# Mutations in a minibinder against TMV resistance protein N-like

Target, TMV resistance protein N-like from Pentapetalae (possibly a single domain): MAASSSSCPFDVFLSFRGDDVRKTFADHVYAALTGAGIHTFRDDEEIERGKNIDQELTKAIQQSKVAVIVFSPDHASSRWCLDELWMINERRKSDGMHILPIFYHVDPSAVRRQKRSFKEAFDRHEQQLKEEIDKVERWRAALKEVADLGRRF

Starting binder: RRRRRRRIKRLKRRILRILFNVAYKDYLKFKDEHGDDDDDDDIKKYFEMNFEILARIFLFLLQ

In silico complex, binder last:
Amino acid sequence: MAASSSSCPFDVFLSFRGDDVRKTFADHVYAALTGAGIHTFRDDEEIERGKNIDQELTKAIQQSKVAVIVFSPDHASSRWCLDELWMINERRKSDGMHILPIFYHVDPSAVRRQKRSFKEAFDRHEQQLKEEIDKVERWRAALKEVADLGRRF
Amino acid sequence: RRRRRRRIKRLKRRILRILFNVAYKDYLKFKDEHGDDDDDDDIKKYFEMNFEILARIFLFLLQ
């Protein structure tokens, strides 16, 4: 008889916007990580679109050792990706979760300063979410803080 | 304990090496689609434009 614990912490929480990167970079990263025996939670925003962030997602963020966040040109157009980024960054600040930001076809300074496609996305968010501007500002701060992590290397 | 810190540091290095290898394969595909003028400046520029953190880590890992 084999008794096994169902609680297995992840090594990597992989965050990305599926429309931009799933069929290319993100799928290859996931396959390479899992093929190397690195337990990886793959959060595919495209499959989860329209759903609220649930207990399973929150638990995965809390139980991962490292978050790999793949920023892409339209990353900020997804409220799911932005909420997830905020949750990951809050965990980094609270108990030191490690974040590895990857800038896939996007300039790190554009992410940090919300320029180009990121500016366009935030202009829409501010227009559409006037009654939730504090939420939009939390997203902006999370983007800046996480993009700045690459400068410390 | 310091053992946890060292294990996470080794995990991060493994992850970064894997990420770099995947990114390099992506570069090779991009090069095949856009031309065949190969030199080291093209590889460096591609990584600097698309994978700034990986370019810095690549140089670190080569030491």
């Amino acid at each position: 008889m084999a008794a096994s614990s169902s609680s297995c912490p992840f090594d990597v929480f992989l965050s990305f916007r599926g429309d931009d990167v799933r069929k290319t970079f993100a799928d290859h990263v996931y396959a390479a990580l899992t093929g190397a025996g690195i337990h990886t939670f793959r959060d595919d925003e495209e499959i989860e679109r329209g759903k609220n962030i649930d207990q399973e997602l929150t638990k995965a963020i809390q139980q991962s050792k490292v978050a790999v966040i793949v920023f892409s040109p339209d990353h900020a157009s997804s409220r799911w990706c932005l909420d997830e980024l905020w949750m990951i960054n809050e965990r980094r600040k609270s108990d030191g979760m490690h974040i590895l930001p990857i800038f896939y076809h996007v300039d790190p300074s554009a992410v940090r300063r919300q320029k180009r496609s990121f500016k366009e996305a935030f202009d829409r968010h501010e227009q559409q979410l006037k009654e939730e501007i504090d939420k939009v500002e939390r997203w902006r701060a999370a983007l800046k803080e996480v993009a700045d992590l690459g400068r410390r290397f | 304990r310091r053992r946890r810190r060292r294990r996470i540091k080794r995990l991060k290095r493994r992850i970064l090496r894997i990420l770099f290898n995947v990114a390099y394969k992506d570069y090779l595909k991009f090069k095949d689609e856009h031309g065949d003028d190969d030199d080291d400046d093209d590889i460096k520029k591609y990584f600097e434009m698309n994978f700034e953190i990986l370019a810095r880590i690549f140089l670190f890992l080569l030491q």

All structures and outcomes here reflect a computer's prediction of the interface, and none was measured in a laboratory.

Step 1. Leu16 to Tyr, in the binder's first helix, left predicted affinity essentially unchanged. Both side chains lay against target Leu100, so the larger ring found no new partner. The starting design remained the template, the best design so far on which each step was built.

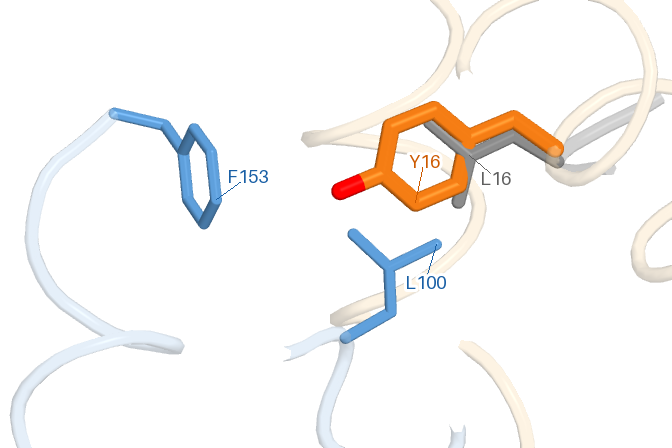
Leu16 to Tyr near target Leu100 and Phe153, with the old side chain gray, the new one orange and target residues blue. Here and below, any dashes link polar atoms that lie close in one sampled model; the text goes by what most predictions agree on, which may be fewer bonds.

Step 2. With Ile8 to Met, also in the first helix, the design was predicted to bind about as well. Methionine kept the contact with target His98 and also reached Lys65, to no evident benefit. Ile8 stayed.

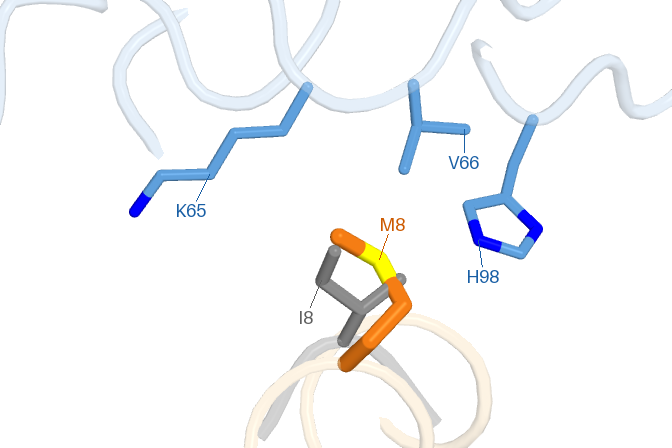
Ile8 to Met beside target Lys65, Val66 and His98.

Step 3. Leu11 to Trp, Asp26 to Phe and Phe51 to Leu together decreased predicted affinity. Trp11 still touched target Asp11 and Lys65 but exchanged Ile38 for Val66. Phe26 met target Thr24, Phe25 and His28, whereas aspartate had only grazed Tyr104. In the second helix, Leu51 lost the phenylalanine's contacts with target Phe25, Ile102 and Tyr104. Binder Ile15 also left target Leu33. These nonpolar losses may have outweighed the gains, though no single mutation could be blamed. None was kept.

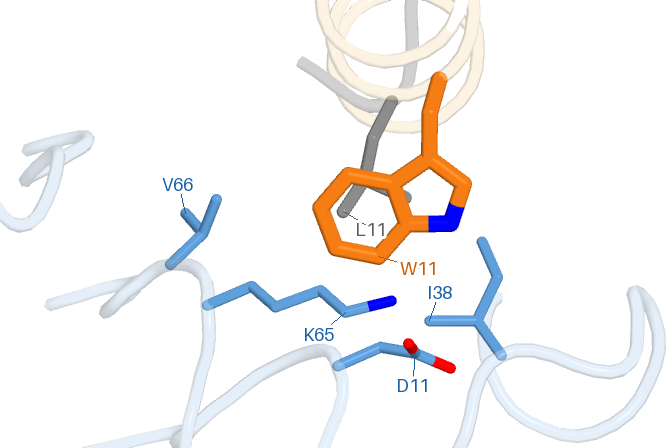
Leu11 to Trp among target Asp11, Ile38, Lys65 and Val66.

Step 4. Lys12 to Ser, Glu52 to His and Arg56 to Leu made no appreciable difference to predicted affinity. Ser12 hydrogen-bonded to target His98, which lysine had rested against, while His52 and Leu56 retained target Pro108 and Phe153, respectively. The original charges therefore seemed dispensable, at least as a group. The template stood.

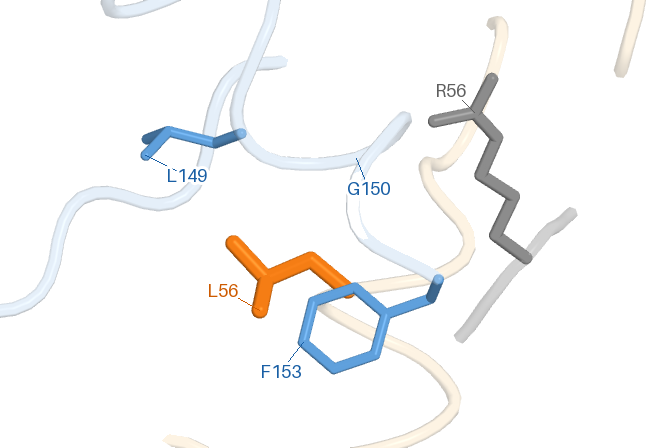
Arg56 to Leu near target Leu149, Gly150 and Phe153, with the old binder superimposed on the new pose.

Step 5. A variant with Arg14 to Lys, Ile18 to Ser and Phe51 to Leu was predicted to bind worse. Arg14 had hydrogen-bonded to the backbone of target Ala36 and leaned on Ile38; the shorter lysine only brushed them. Small, polar Ser18 kept target Ala32 but lost Leu33, and Leu51 again had no stable partner. Any of these losses could have contributed, and the variant was dropped.

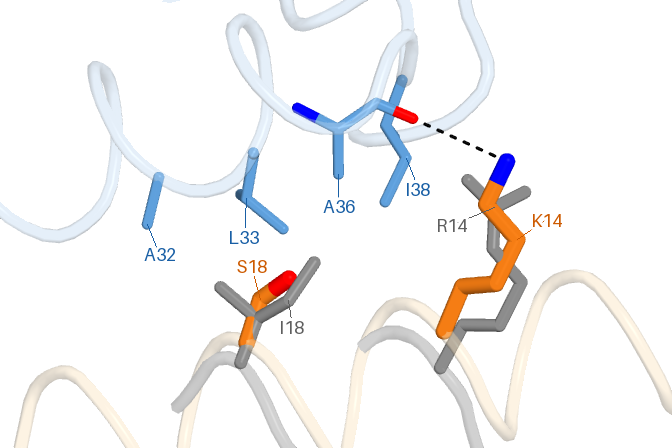
Ile18 to Ser and Arg14 to Lys alongside target Ala32, Leu33, Ala36 and Ile38.

Step 6. Predicted affinity decreased sharply with Ile15 to Phe and Asn50 to Leu. Ile15 had nestled among target Val12, Leu33, Val66 and Leu100, and Asn50 had hydrogen-bonded to target His105. The variant could not be placed reliably, so its contacts were unknown. A ring may have crowded the aliphatic pocket, and leucine's side chain cannot form hydrogen bonds. Both mutations were discarded.

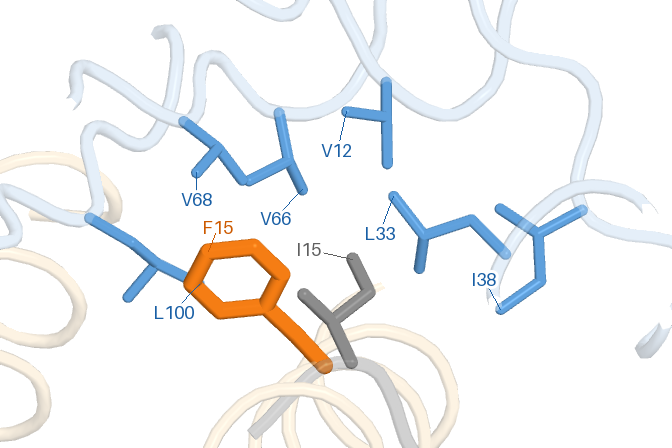
Ile15 to Phe, overlaid on the earlier pose, among target Val12, Leu33, Ile38, Val66, Val68 and Leu100.

Step 7. Leu11 to Glu with Tyr46 to Lys was predicted to bind far worse, and the binder's position became uncertain. Leu11 had touched target Asp11, Ile38 and Lys65, while Tyr46 in the second helix had no regular partner. A carboxylate near the target's aspartate and nonpolar Ile38 was a plausible cause, although the mutations were not separated. Neither was retained.

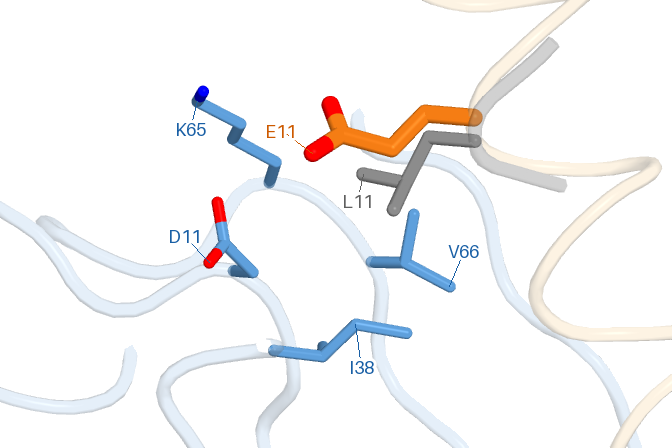
Leu11 to Glu near target Asp11, Ile38, Lys65 and Val66.

Step 8. Phe47 to Tyr, in the second helix, increased predicted affinity. Neither ring made a lasting contact with the target, but neighboring binder Tyr46 now touched target His105. The effect may have been indirect, since the contacts did not explain what the hydroxyl contributed. This variant became the template.

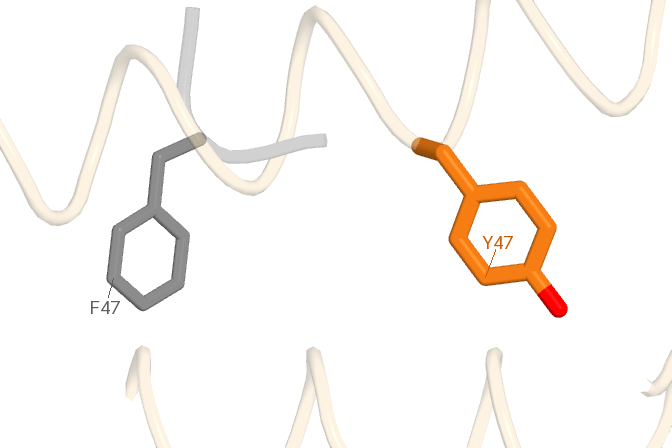
Phe47 to Tyr, with the old binder superimposed on the new pose and no target residue near enough to draw.

Step 9. Lys12 to Leu and Leu61 to Tyr brought a large increase in predicted affinity. Lys12 had touched and hydrogen-bonded to target His98 alone; leucine lay against Val66 and Leu100 as well, suiting these nonpolar strand residues. Near the end of the second helix, where Leu61 had no consistent partner, tyrosine contacted target His98 and Phe153 and hydrogen-bonded to His98. Binder Ala23 and Ile43 also met target Phe25 and His105, respectively. The pair seemed complementary, one covering nonpolar surface and the other supplying the hydrogen bond. Both entered the template.

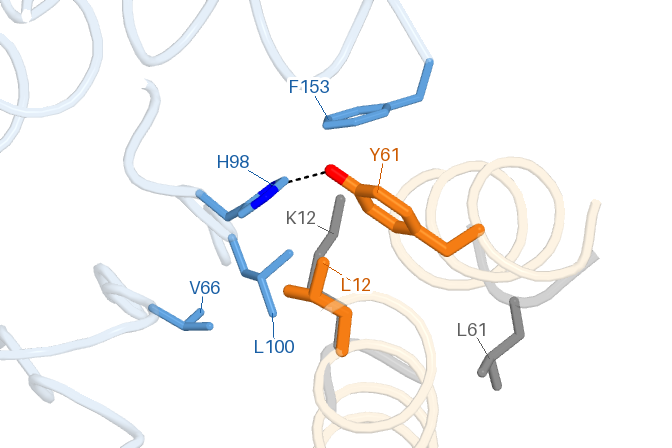
Lys12 to Leu and Leu61 to Tyr around target Val66, His98, Leu100 and Phe153.

Step 10. Asp26 to Glu lowered predicted affinity. In this template, Asp26 in the first helix lay against target Phe25 and Tyr104 and hydrogen-bonded to Tyr104. The longer glutamate bonded to target His28 instead, and binder Ala23 lost target Phe25. The charge was the same, so the cost probably came from leaving the aromatic pair. Asp26 stayed.

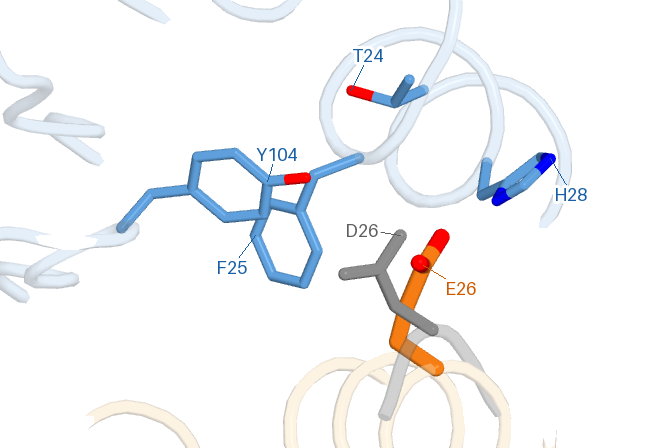
Asp26 to Glu near target Thr24, Phe25, His28 and Tyr104.

Step 11. With Leu12 to Arg and Leu16 to Val, the design was predicted to bind much worse. Val16 still reached target Leu100. Arg12 hydrogen-bonded to target His98 but gave up Val66 and Leu100, while binder Tyr61 lost His98 altogether and binder Ala23 lost target Phe25. Much of what step 9 had added was thus undone, which pointed to the arginine without clearing the valine. The template was kept.

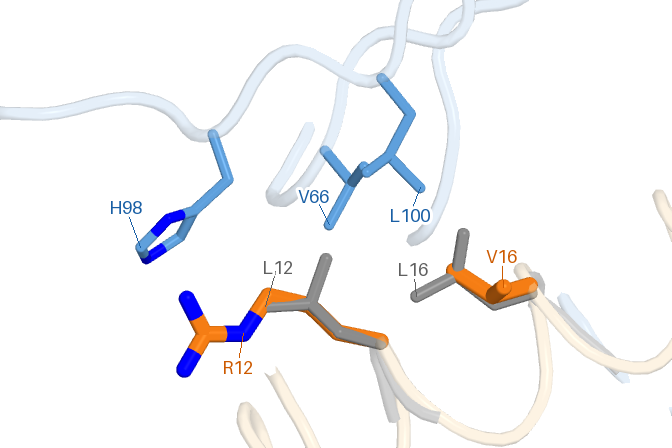
Leu12 to Arg and Leu16 to Val beside target Val66, His98 and Leu100.

Step 12. Leu11 to Asp, Leu19 to Phe and Ile57 to Val decreased predicted affinity steeply, leaving no dependable binding arrangement. An acid again replaced the leucine beside target Asp11. Leu19 had fitted among target Val29, Val68 and Ile102, where a ring might be too bulky, and valine shortened the side chain touching target Phe153. The responsibility could not be divided, and all were set aside.

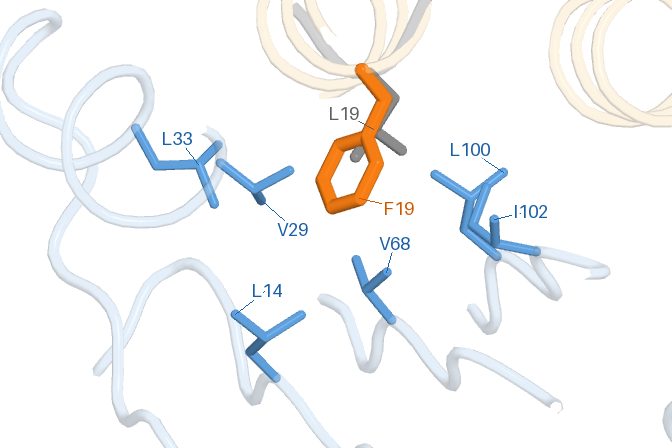
Leu19 to Phe among target Leu14, Val29, Leu33, Val68, Leu100 and Ile102.

Step 13. Met49 to Leu, in the second helix, left predicted affinity about level. Leucine retained target Pro108 and lost Asp107, a contact that apparently mattered little. Met49 remained.

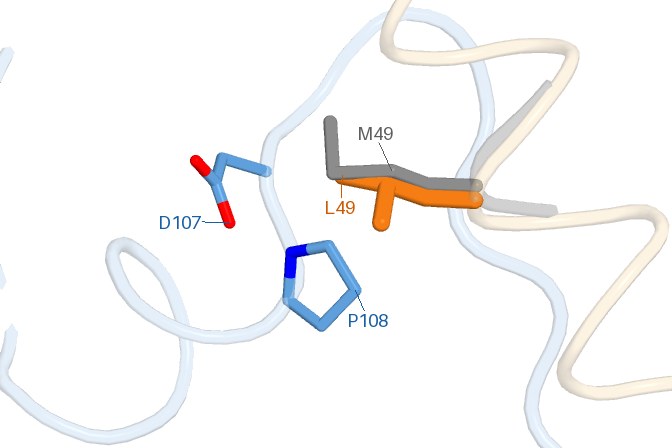
Met49 to Leu next to target Asp107 and Pro108.

Step 14. The combination of Ala23 to Leu, Ile53 to Met and Ile57 to Met was predicted to bind better. Leu23 added target Tyr104 to the alanine's contact with Phe25. Met53 kept target Phe103 and traded Pro108 for Pro101 and Gly150, while Met57 reached target Pro101 as well as Phe153. Binder Leu19 shifted from target Ile102 to Leu100, and binder Leu54 took up Ile102. Longer nonpolar side chains probably filled the interface more fully, though the credit belonged to the set. It became the template.

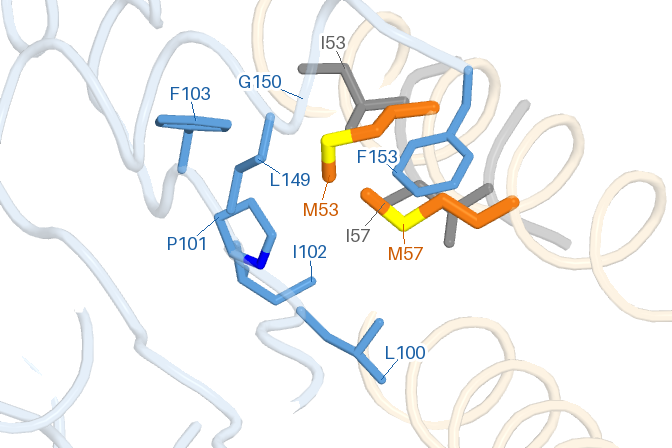
Ile53 to Met and Ile57 to Met facing target Leu100, Pro101, Ile102, Phe103, Leu149, Gly150 and Phe153.

Step 15. Ile8 to Met, Asp26 to Glu and Phe51 to Leu had little net effect on predicted affinity. Met8 again added target Lys65. Unlike in step 10, Glu26 preserved the contacts with target Phe25 and Tyr104, including the hydrogen bond, and also bonded to the Phe25 backbone. Phe51 no longer had a steady target partner, so leucine had little to lose there. Earlier costs thus appeared to depend on the surrounding design. The template did not change.

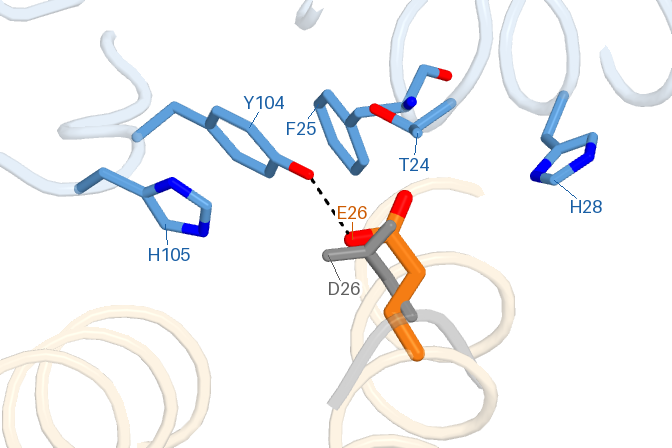
Asp26 to Glu near target Thr24, Phe25, His28, Tyr104 and His105.

Step 16. Phe60 to Tyr was predicted to bind much as the template did. Either ring, late in the second helix, rested against target Phe153, and the hydroxyl added no hydrogen bond to the target. Phe60 stayed.

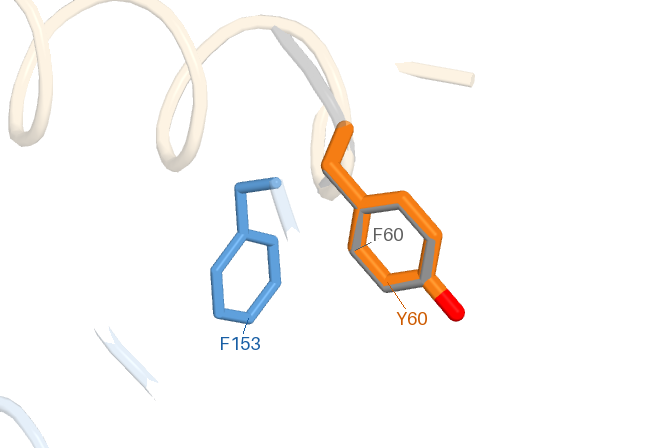
Phe60 to Tyr beside target Phe153.

The best design came from step 14 and carried Leu12, Leu23, Tyr47, Met53, Met57 and Tyr61. It was predicted to bind far better than the starting binder, with a confidently modelled interface.

Final binder: RRRRRRRIKRLLRRILRILFNVLYKDYLKFKDEHGDDDDDDDIKKYYEMNFEMLARMFLFYLQ

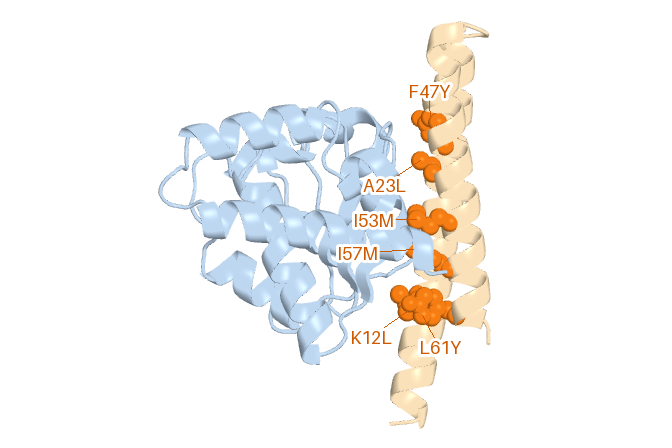
The final complex, with the target pale blue, the binder pale orange and side chains that differ from the start as orange spheres.

The predictions favored a largely nonpolar face on both binder helices. On the first, aliphatic side chains at 11, 12, 15, 18, 19, 22 and 23 covered target Phe25, Val29, Leu33, Ile38, Val66 and Leu100. On the second, flexible methionines at 53 and 57 suited target Pro101 and its surroundings, and either ring tested at 60 served against target Phe153. Hydrogen bonds completed the fit: binder Arg14 to the target's Ala36 backbone, Asp26 to Tyr104, Asn50 to the Phe103 backbone, Tyr61 to His98, and Tyr47, in the final model, to His105.

The predictions argued against acids at binder position 11, arginine at 12, phenylalanine at 15 or 19, and trimming 14 and 18, although each was tested only alongside other mutations. Glutamate at 26 was tolerated only where it kept hold of target Phe25 and Tyr104. Positions 8, 49, 52 and 56 appeared more forgiving.